Substitutions in a nanobody directed at a bacterial DUF1330 domain-containing protein

The target is a bacterial DUF1330 domain-containing protein: MSAYVVMIRERTLDQAEMTQYAKLATLAREGHEITPLVRYGALEVLEGANVEGCLIHQFPTTKDAQNWYHSAKYQEAVKHRHKGAKYSVLIVEGVEG

The starting nanobody, numbered sequentially along its chain, is: QVQLVESGGGVVQPGRSLRLSCAASGFTSSDDRMGWYRQAPGKQRELVASIQIRTGLTNYADSVKGRFTISRDNSKNTMYLQMNSLKPEDTAVYYCATETIPDGLFGTILHWGQGTQVTVSS

The predicted pose of the binder on its target:
């Protein structure tokens, strides 16, 4: 079962920190199988609070997504994301295709 | 590289209107998003309105919905923010920005103009 990491940026707080996050998070993908599906493309908020953007990455399994998120390199990157923006981040299991 | 020049800021009374302009020169991608951000004293910058270049899809902060309108003139590569029914809480420096998605990155990169002051006071 494929797994999906969904990241919703609600508000940017500090762009310098987000720039650091972006650089370090890119390095943190080494050694992980990650398929980008949505990379902050055009979005429309149909209901609920306004959000700035959405990223969706596909992983082969939930365990693979967890391994990426808890990796040492990603955990270093995420400190900058926590300072730089308000996000909602989740792993969700897909259906069989 | 894109260069952004804002104009149209000023001092106005509550309830009045202003129209901000942002002239963009240099490369923009159809995948880029343009927008207006504002920063009031003591606060962080916040997105006010955005427009996606390819689709024209727009988004607005709740605080400005129904009062502000973002638009883009494709022939002049110019973005506008029509600000109606201005309130004192709209007082801020307004920045034109482009948001690009570099290959291989999880985040985005914002490029800013220098900003234009909008002051709403009686």
């Amino acid at each position: 079962m494929s797994a999906y990491v969904v990241m919703i940026r609600e508000r940017t707080l500090d762009q310098a920190e987000m720039t650091q996050y972006a650089k370090l998070a890119t390095l943190a993908r080494e050694g992980h199988e990650i398929t980008p599906l949505v990379r902050y493309g055009a979005l429309e908020v149909l209901e609920g609070a306004n959000v700035e953007g959405c990223l969706i990455h596909q992983f082969p399994t939930t365990k693979d997504a967890q391994n990426w998120y808890h990796s040492a390199k990603y955990q270093e990157a995420v400190k900058h994301r926590h300072k730089g923006a308000k996000y909602s981040v989740l792993i969700v299991e897909g259906v069989e295709g | 590289q894109v260069q952004l020049v804002e104009s149209g800021g000023g001092v106005v009374q509550p309830g009045r209107s202003l129209r901000l302009s942002c002239a963009a020169s240099g490369f923009t991608s159809s995948d880029d998003r343009m927008g207006w951000y504002r920063q009031a004293p003591g606060k962080q910058r916040e997105l006010v309105a955005s427009i996606q270049i390819r689709t024209g899809l727009t988004n607005y902060a709740d605080s400005v919905k129904g009062r502000f309108t973002i638009s883009r003139d494709n022939s002049k590569n110019t973005m506008y923010l029509q600000m109606n029914s201005l309130k004192p809480e709209d007082t801020a420096v307004y920045y034109c920005a482009t948001e690009t998605i570099p290959d291989g990155l999880f985040g985005t990169i914002l490029h800013w103009g220098q900003g234009t002051q909008v002051t709403v006071s009686s």

All structures and binding changes described here are computational predictions, not measurements.

Round 1 pairs the nanobody substitutions Arg33Ile in CDR1 and Gly104Ala in CDR3, and predicted affinity falls. In the starting design, Arg33 hydrogen-bonds to the backbone of target Glu52 while lying near the like-charged target Arg9, and the Gly104 backbone bonds to target Thr26. The variant cannot be placed reliably, and neither substitution can be singled out. The starting design remains the incumbent.

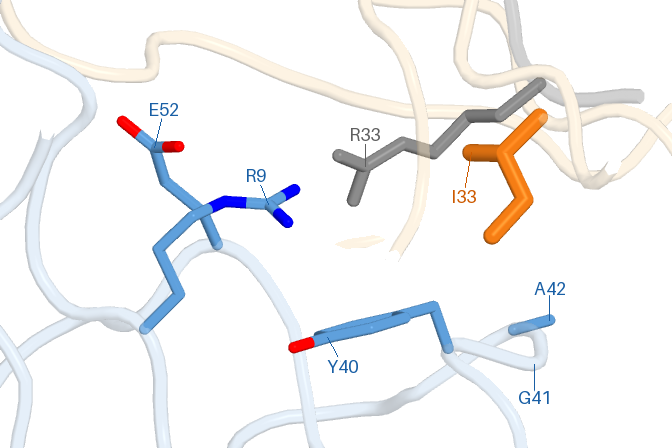
Arg33Ile is shown near target Arg9 and Glu52, with the old side chain gray, the new one orange and target residues blue. These views use one predicted model apiece and draw its polar contacts as dashes; the discussion ignores those that don't recur across predictions.

Round 2 makes Glu99Asp and Leu110His in CDR3, and the variant is predicted to bind more weakly. Glu99 forms a salt bridge with target Arg9, and Leu110 rests against target Gln15. The shorter aspartate may reach the arginine poorly, but the new binding geometry is uncertain and the histidine could also be responsible.

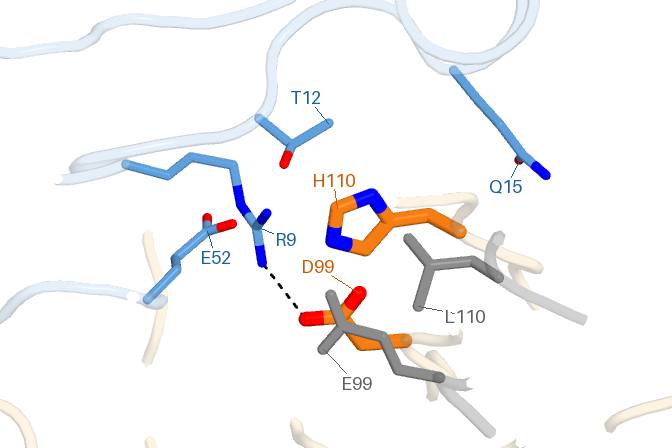
Glu99Asp and Leu110His are shown with target Arg9, Thr12, Gln15 and Glu52.

In round 3, Ile101Val in CDR3 leaves predicted affinity about the same. Both branched side chains lie against target Arg39 and Tyr40, so the extra methyl group appears dispensable. The incumbent keeps isoleucine.

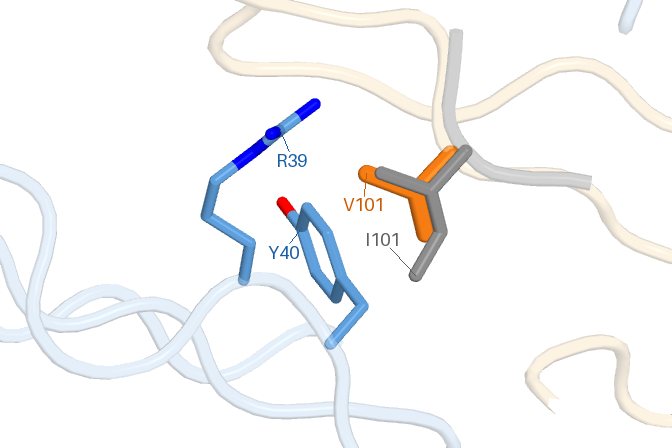
Ile101Val is shown beside target Arg39 and Tyr40.

Round 4 combines Asn59Arg in CDR2 with Leu110Trp and is predicted to bind about as well as the incumbent. Asn59 hydrogen-bonds to the backbone of target Leu43 and Val45, whereas arginine only grazes target Asn50, Val51 and Glu52. Tryptophan retains leucine's contact with target Gln15. The contacts do not explain why the lost bonds bring no net cost, and neither substitution is kept.

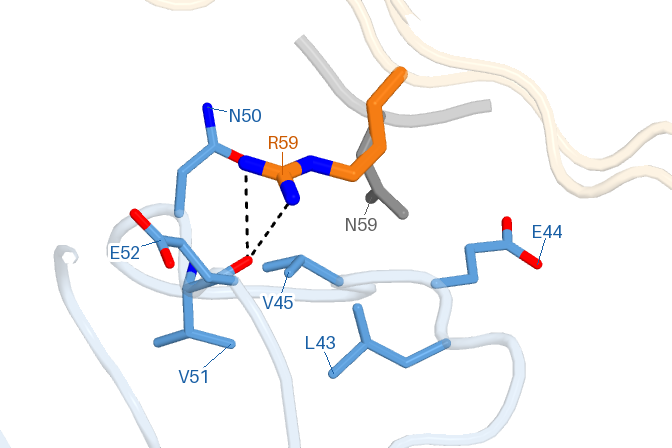
Asn59Arg is shown with target Leu43 to Val45 and Asn50 to Glu52.

Round 5, Leu57Ile in CDR2 with Leu110Lys, is expected to reduce affinity. Leu57 lies along the target loop from Ala42 to Glu44, and Leu110 meets target Gln15. Isoleucine changes only the branching, while lysine adds a positive charge, but without a dependable structure for the variant the cause stays open.

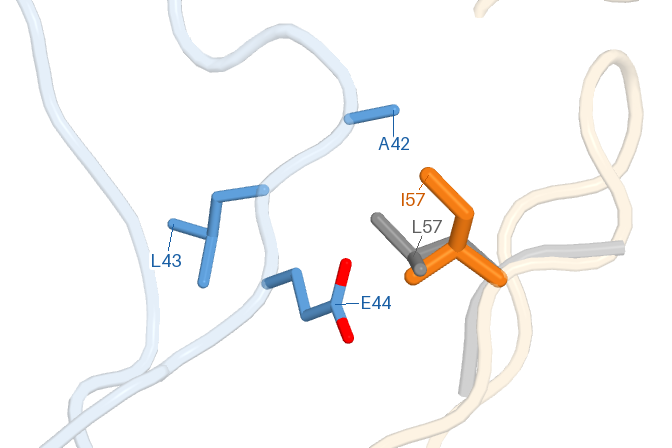
Leu57Ile is shown next to target Ala42, Leu43 and Glu44.

Round 6 introduces Gly104Asp and Ile109Tyr in CDR3, with little change in predicted binding. Position 104 gives up its backbone hydrogen bond to target Thr26. Tyr109 settles against target helix residues Thr19 and Ala22, where isoleucine only brushed Gln15, and the backbone of nanobody Asp103 gains a bond to target Arg39. The gains may offset the loss, and the incumbent stands.

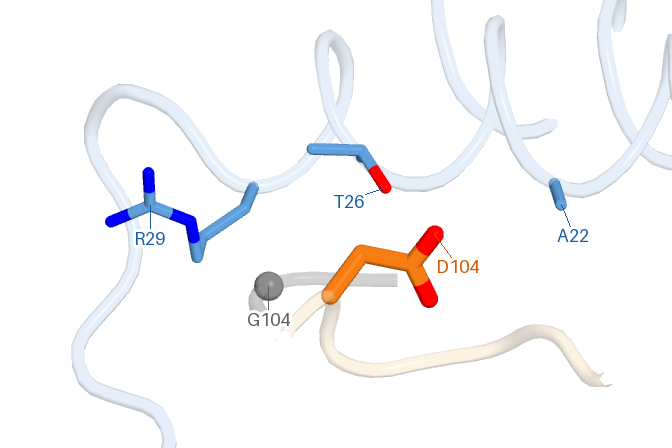
Gly104Asp is shown with target Ala22, Thr26 and Arg29.

With Gly107Arg in CDR3, the round 7 variant is less likely to bind, by the model. Glycine sits in slight contact with target Ala22 and Tyr40, and no reliable arrangement emerges for arginine. A long, charged side chain may not fit here, or the loop may need glycine's flexibility.

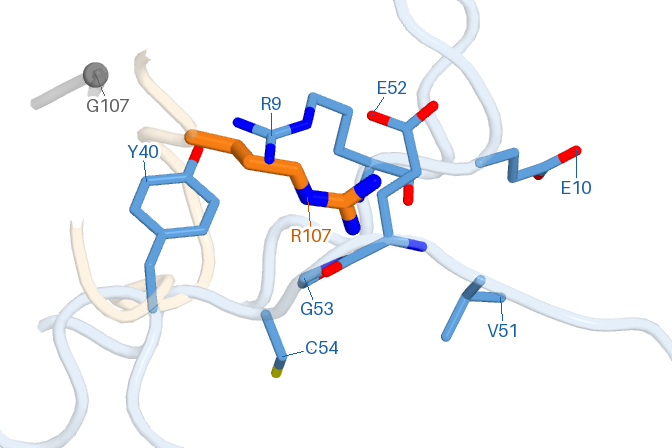
Gly107Arg is laid onto the earlier design's pose, with target Arg9, Tyr40 and Glu52 among the residues drawn.

Round 8 tests Asp103Glu in CDR3, and predicted affinity is essentially unchanged. Aspartate only skims target Arg39 and glutamate finds no lasting partner, suggesting that this side chain contributes little. The starting design is still the incumbent.

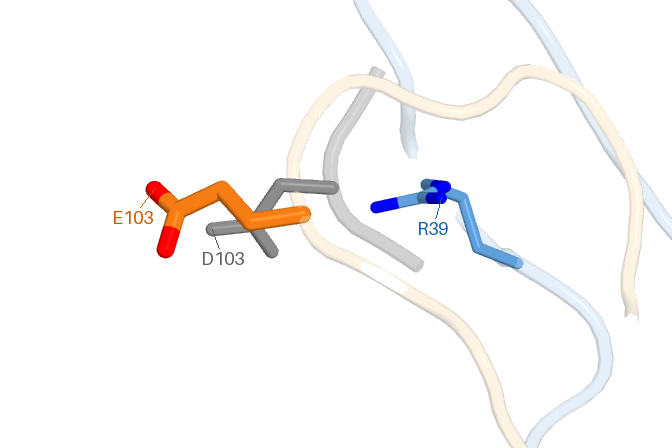
Asp103Glu is shown with target Arg39.

In round 9, Gln52Phe in CDR2 gives a nanobody predicted to bind more tightly. Glutamine contacts target Ala42, while phenylalanine spreads across Gly41, Ala42 and Leu43. A flat, nonpolar ring plausibly suits this run of small and aliphatic residues. Elsewhere, target Glu52 gains a salt bridge from nanobody Arg33 and a hydrogen bond from nanobody Tyr37, and nanobody Thr55 meets target Ala42. This variant becomes the incumbent.

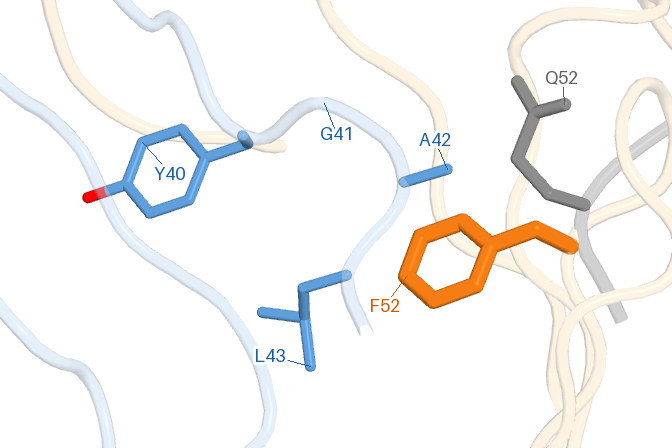
Gln52Phe is shown against target Tyr40, Gly41, Ala42 and Leu43.

Round 10 makes Asp32Asn in CDR1, and predicted affinity rises. Aspartate has no stable contact with the target, but asparagine hydrogen-bonds to the backbone of target Tyr40, perhaps because an amide can donate a hydrogen bond and a carboxylate cannot. Nanobody Ile109 also picks up a contact with target Thr19. The substitution is carried forward.

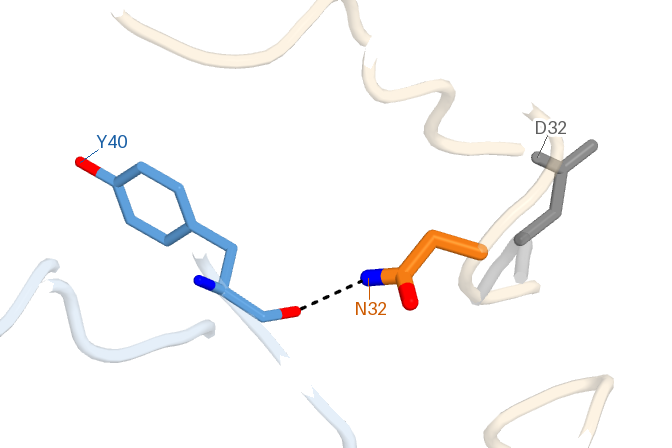
Asp32Asn is shown beside target Tyr40.

Round 11 tests Arg33Val, which is predicted to bind far worse. In the incumbent, Arg33 engages target Glu52 through a salt bridge, close packing and a hydrogen bond to its backbone. Valine's side chain can supply neither polar interaction, and the variant has no well-defined placement. Arginine's contributions seem to outweigh any repulsion from target Arg9, and it stays.

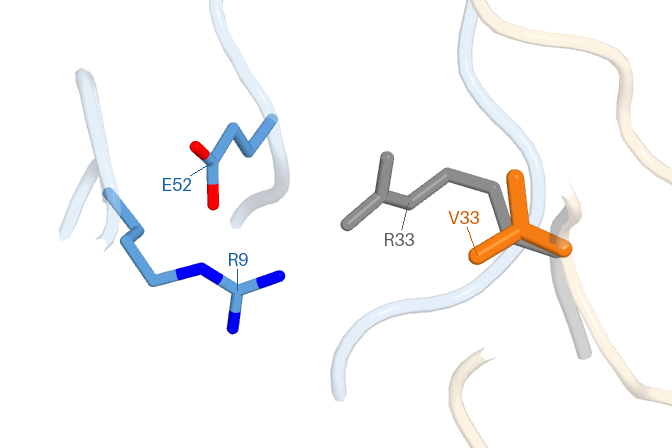
Arg33Val is shown with target Arg9 and Glu52.

Round 12 combines Pro102Tyr and Thr108Phe in CDR3 and is expected to enhance affinity. Thr108 hydrogen-bonds to target Arg9 and touches Tyr40. Phenylalanine instead nestles among target Arg9, Thr12, Met18 and Tyr40, with its backbone bonded to Gln15. Tyr102 makes only glancing contacts, and the backbone bond to target Arg39 passes from position 102 to Gly104. Nanobody Leu105 shifts from target Ala22 to Arg29 and Ile34, while Ile101 loses target Arg39 and Gly104 loses a bond to target Arg29. Burial of the Phe108 ring is a plausible source of the gain, although this round does not separate the substitutions. Both enter the incumbent.

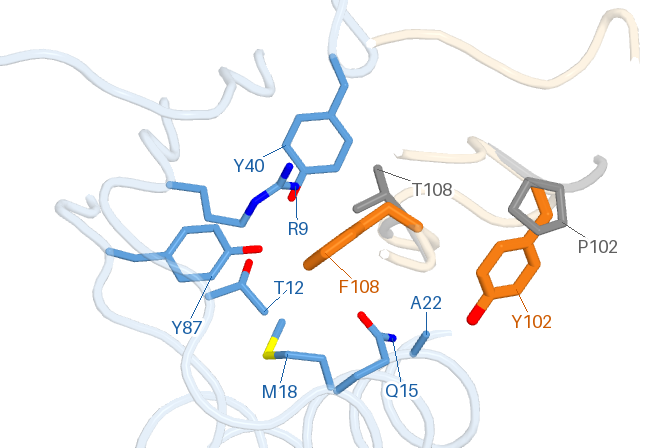
Pro102Tyr and Thr108Phe are shown with target residues including Arg9, Met18, Ala22 and Tyr40.

In round 13, Leu57Ile with Leu110Tyr is predicted to bind better. Tyr110 gives up leucine's contact with target Thr12, keeps the backbone bond to target Gln15 and adds a hydrogen bond to target Glu52, a natural partner for its hydroxyl group. Ile57 retains only Glu44 of the target loop that leucine covered, and the backbone of framework Tyr60 bonds to target Asn50. Target Glu52 meanwhile loses its salt bridge to nanobody Arg33 and its contacts with nanobody Tyr37 and Leu47. The benefit cannot be assigned to either substitution alone, and both are kept.

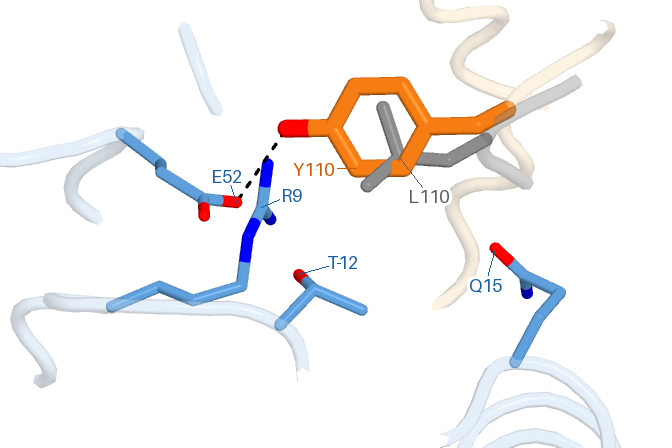
Leu110Tyr is shown with target Arg9, Thr12, Gln15 and Glu52.

Round 14 makes Ile101Ala, and predicted affinity falls sharply. Alanine still touches target Tyr40, though it presumably covers less of the ring. In the nanobody framework, the Arg45 backbone bond to target Arg11 gives way to a bond from Gln44. These modest changes do not fully explain so large a loss.

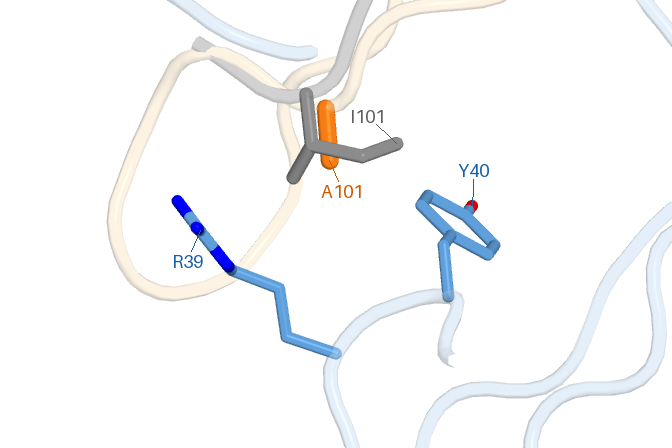
Ile101Ala is shown beside target Arg39 and Tyr40.

Phe108Ile, in round 15, is predicted to bind much more weakly. Isoleucine keeps target Arg9 and Tyr40 but loses Thr12, Met18 and the backbone bond to Gln15, suggesting that it cannot fill the ring's space. Nanobody Arg45, Ile101 and Ile109 also lose contacts. A restored salt bridge from Arg33 to target Glu52 and new Tyr102 packing against target Ala22 and Lys23 do not compensate.

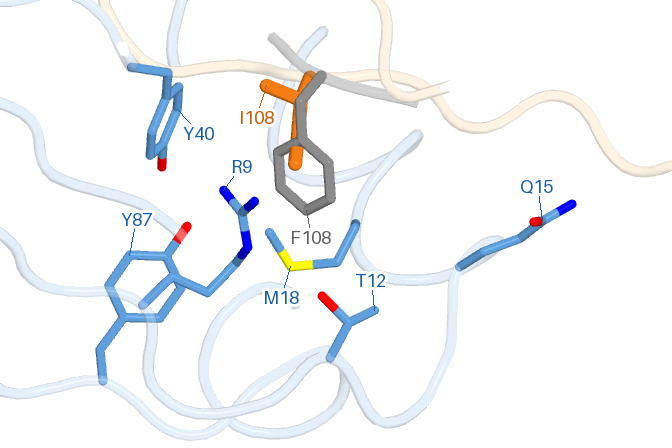
Phe108Ile is shown among target Arg9, Thr12, Gln15, Met18 and Tyr40.

Round 16 tests Phe52Val, which is expected to reduce affinity greatly. Valine reaches target Ala42 but no longer Leu43. Nanobody Thr55 and Arg45 lose their contacts, although Phe106 and Tyr110 gain some. Together with the glutamine comparison, this suggests that the target loop favors a broad nonpolar face.

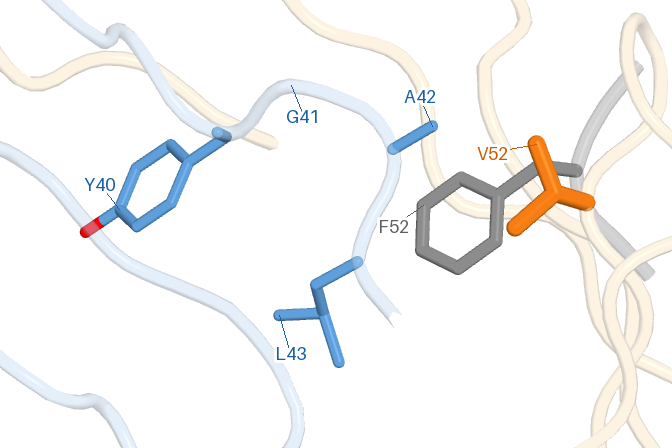
Phe52Val is shown against target Tyr40 to Leu43.

With Ile101Pro in round 17, the nanobody is far less likely to bind, by the model. Isoleucine rests on target Tyr40, whereas proline merely brushes it and Arg39. Nanobody Asn59 gains packing with target Val45, but the Arg45 and Tyr60 backbone bonds disappear, as does the Phe106 contact with target Leu55. Proline may both remove packing and distort CDR3.

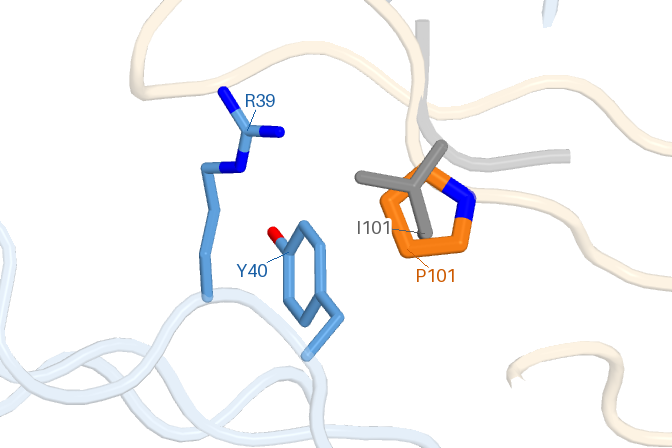
Ile101Pro is shown with target Arg39 and Tyr40.

Round 18 introduces Phe108Pro, and predicted affinity drops steeply. Of the ring's target partners, only Tyr40 remains. Nanobody Leu105 also leaves target Arg29 and Ile34, and Arg45 loses its bond, despite new contacts from nanobody Gln44, Leu47 and Phe52. The disturbance appears to spread along CDR3.

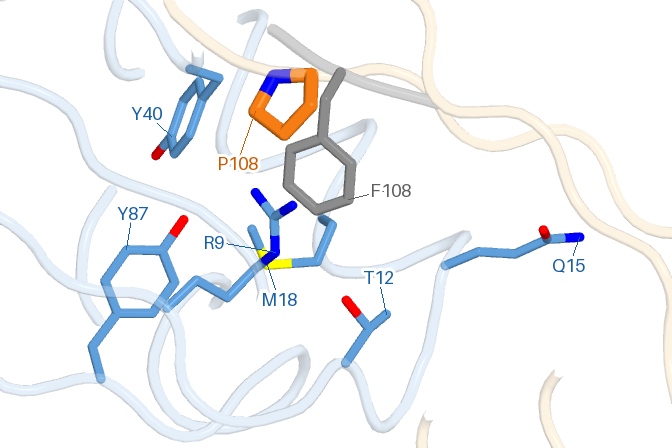
Phe108Pro is shown among target Arg9, Thr12, Met18 and Tyr40.

Round 19 pairs Thr55Phe in CDR2 with Phe108Leu and is predicted to bind much worse. Position 55 contacts target Ala42 with either side chain, while Leu108 retains only target Tyr40. Nanobody Tyr110 leans onto target Gln15 but loses its bond to Glu52, and nanobody Arg45 and Ile109 lose contacts. Removal of the ring at 108 is the likelier cause given rounds 15 and 18, though Phe55 may contribute.

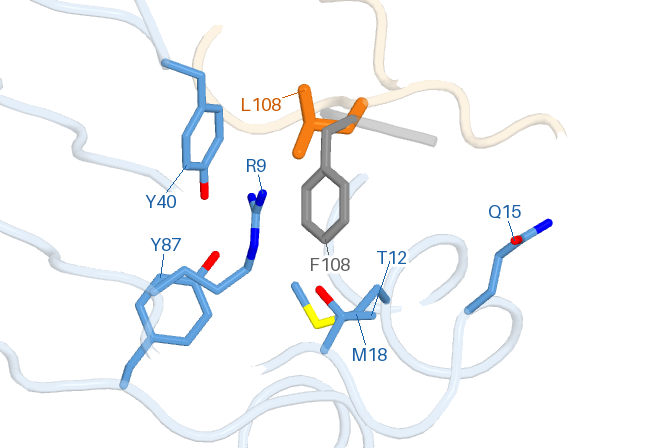
Phe108Leu is shown with target Arg9, Thr12, Gln15, Met18 and Tyr40.

The best design is the incumbent from round 13, carrying Asp32Asn, Gln52Phe, Leu57Ile, Pro102Tyr, Thr108Phe and Leu110Tyr. It is predicted to bind far more tightly than the starting nanobody, and its interface is modelled with confidence. Its sequence is: QVQLVESGGGVVQPGRSLRLSCAASGFTSSDNRMGWYRQAPGKQRELVASIFIRTGITNYADSVKGRFTISRDNSKNTMYLQMNSLKPEDTAVYYCATETIYDGLFGFIYHWGQGTQVTVSS

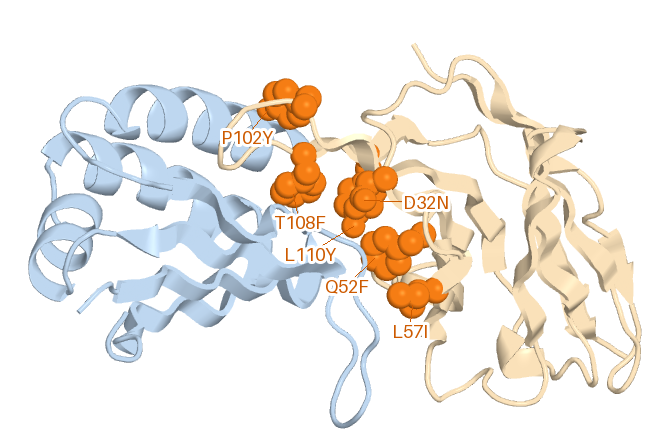
The final complex is shown with the target pale blue, the nanobody pale orange and the side chains that differ from the start as orange spheres.

The predictions favor aromatic rings at nanobody position 108, among target Arg9, Thr12, Met18 and Tyr40, and at position 52, over target Ala42 and Leu43. They also favor arginine at 33 facing target Glu52, asparagine at 32 for the target Tyr40 backbone, and a branched aliphatic residue at 101 against that tyrosine, with valine tolerated in the starting design. Tyr102, Ile57 and Tyr110 are supported only in combinations.

The modelled interface also rests on residues never varied alone: Leu105 and Phe106 lie against a largely nonpolar target surface that includes Ile34, Pro36, Met7, Tyr21, Leu55 and Trp68, and Glu99 pairs with target Arg9. The predictions argue against smaller aliphatic residues at 33, 52 or 108, alanine at 101, proline at 101 or 108, and arginine at 107.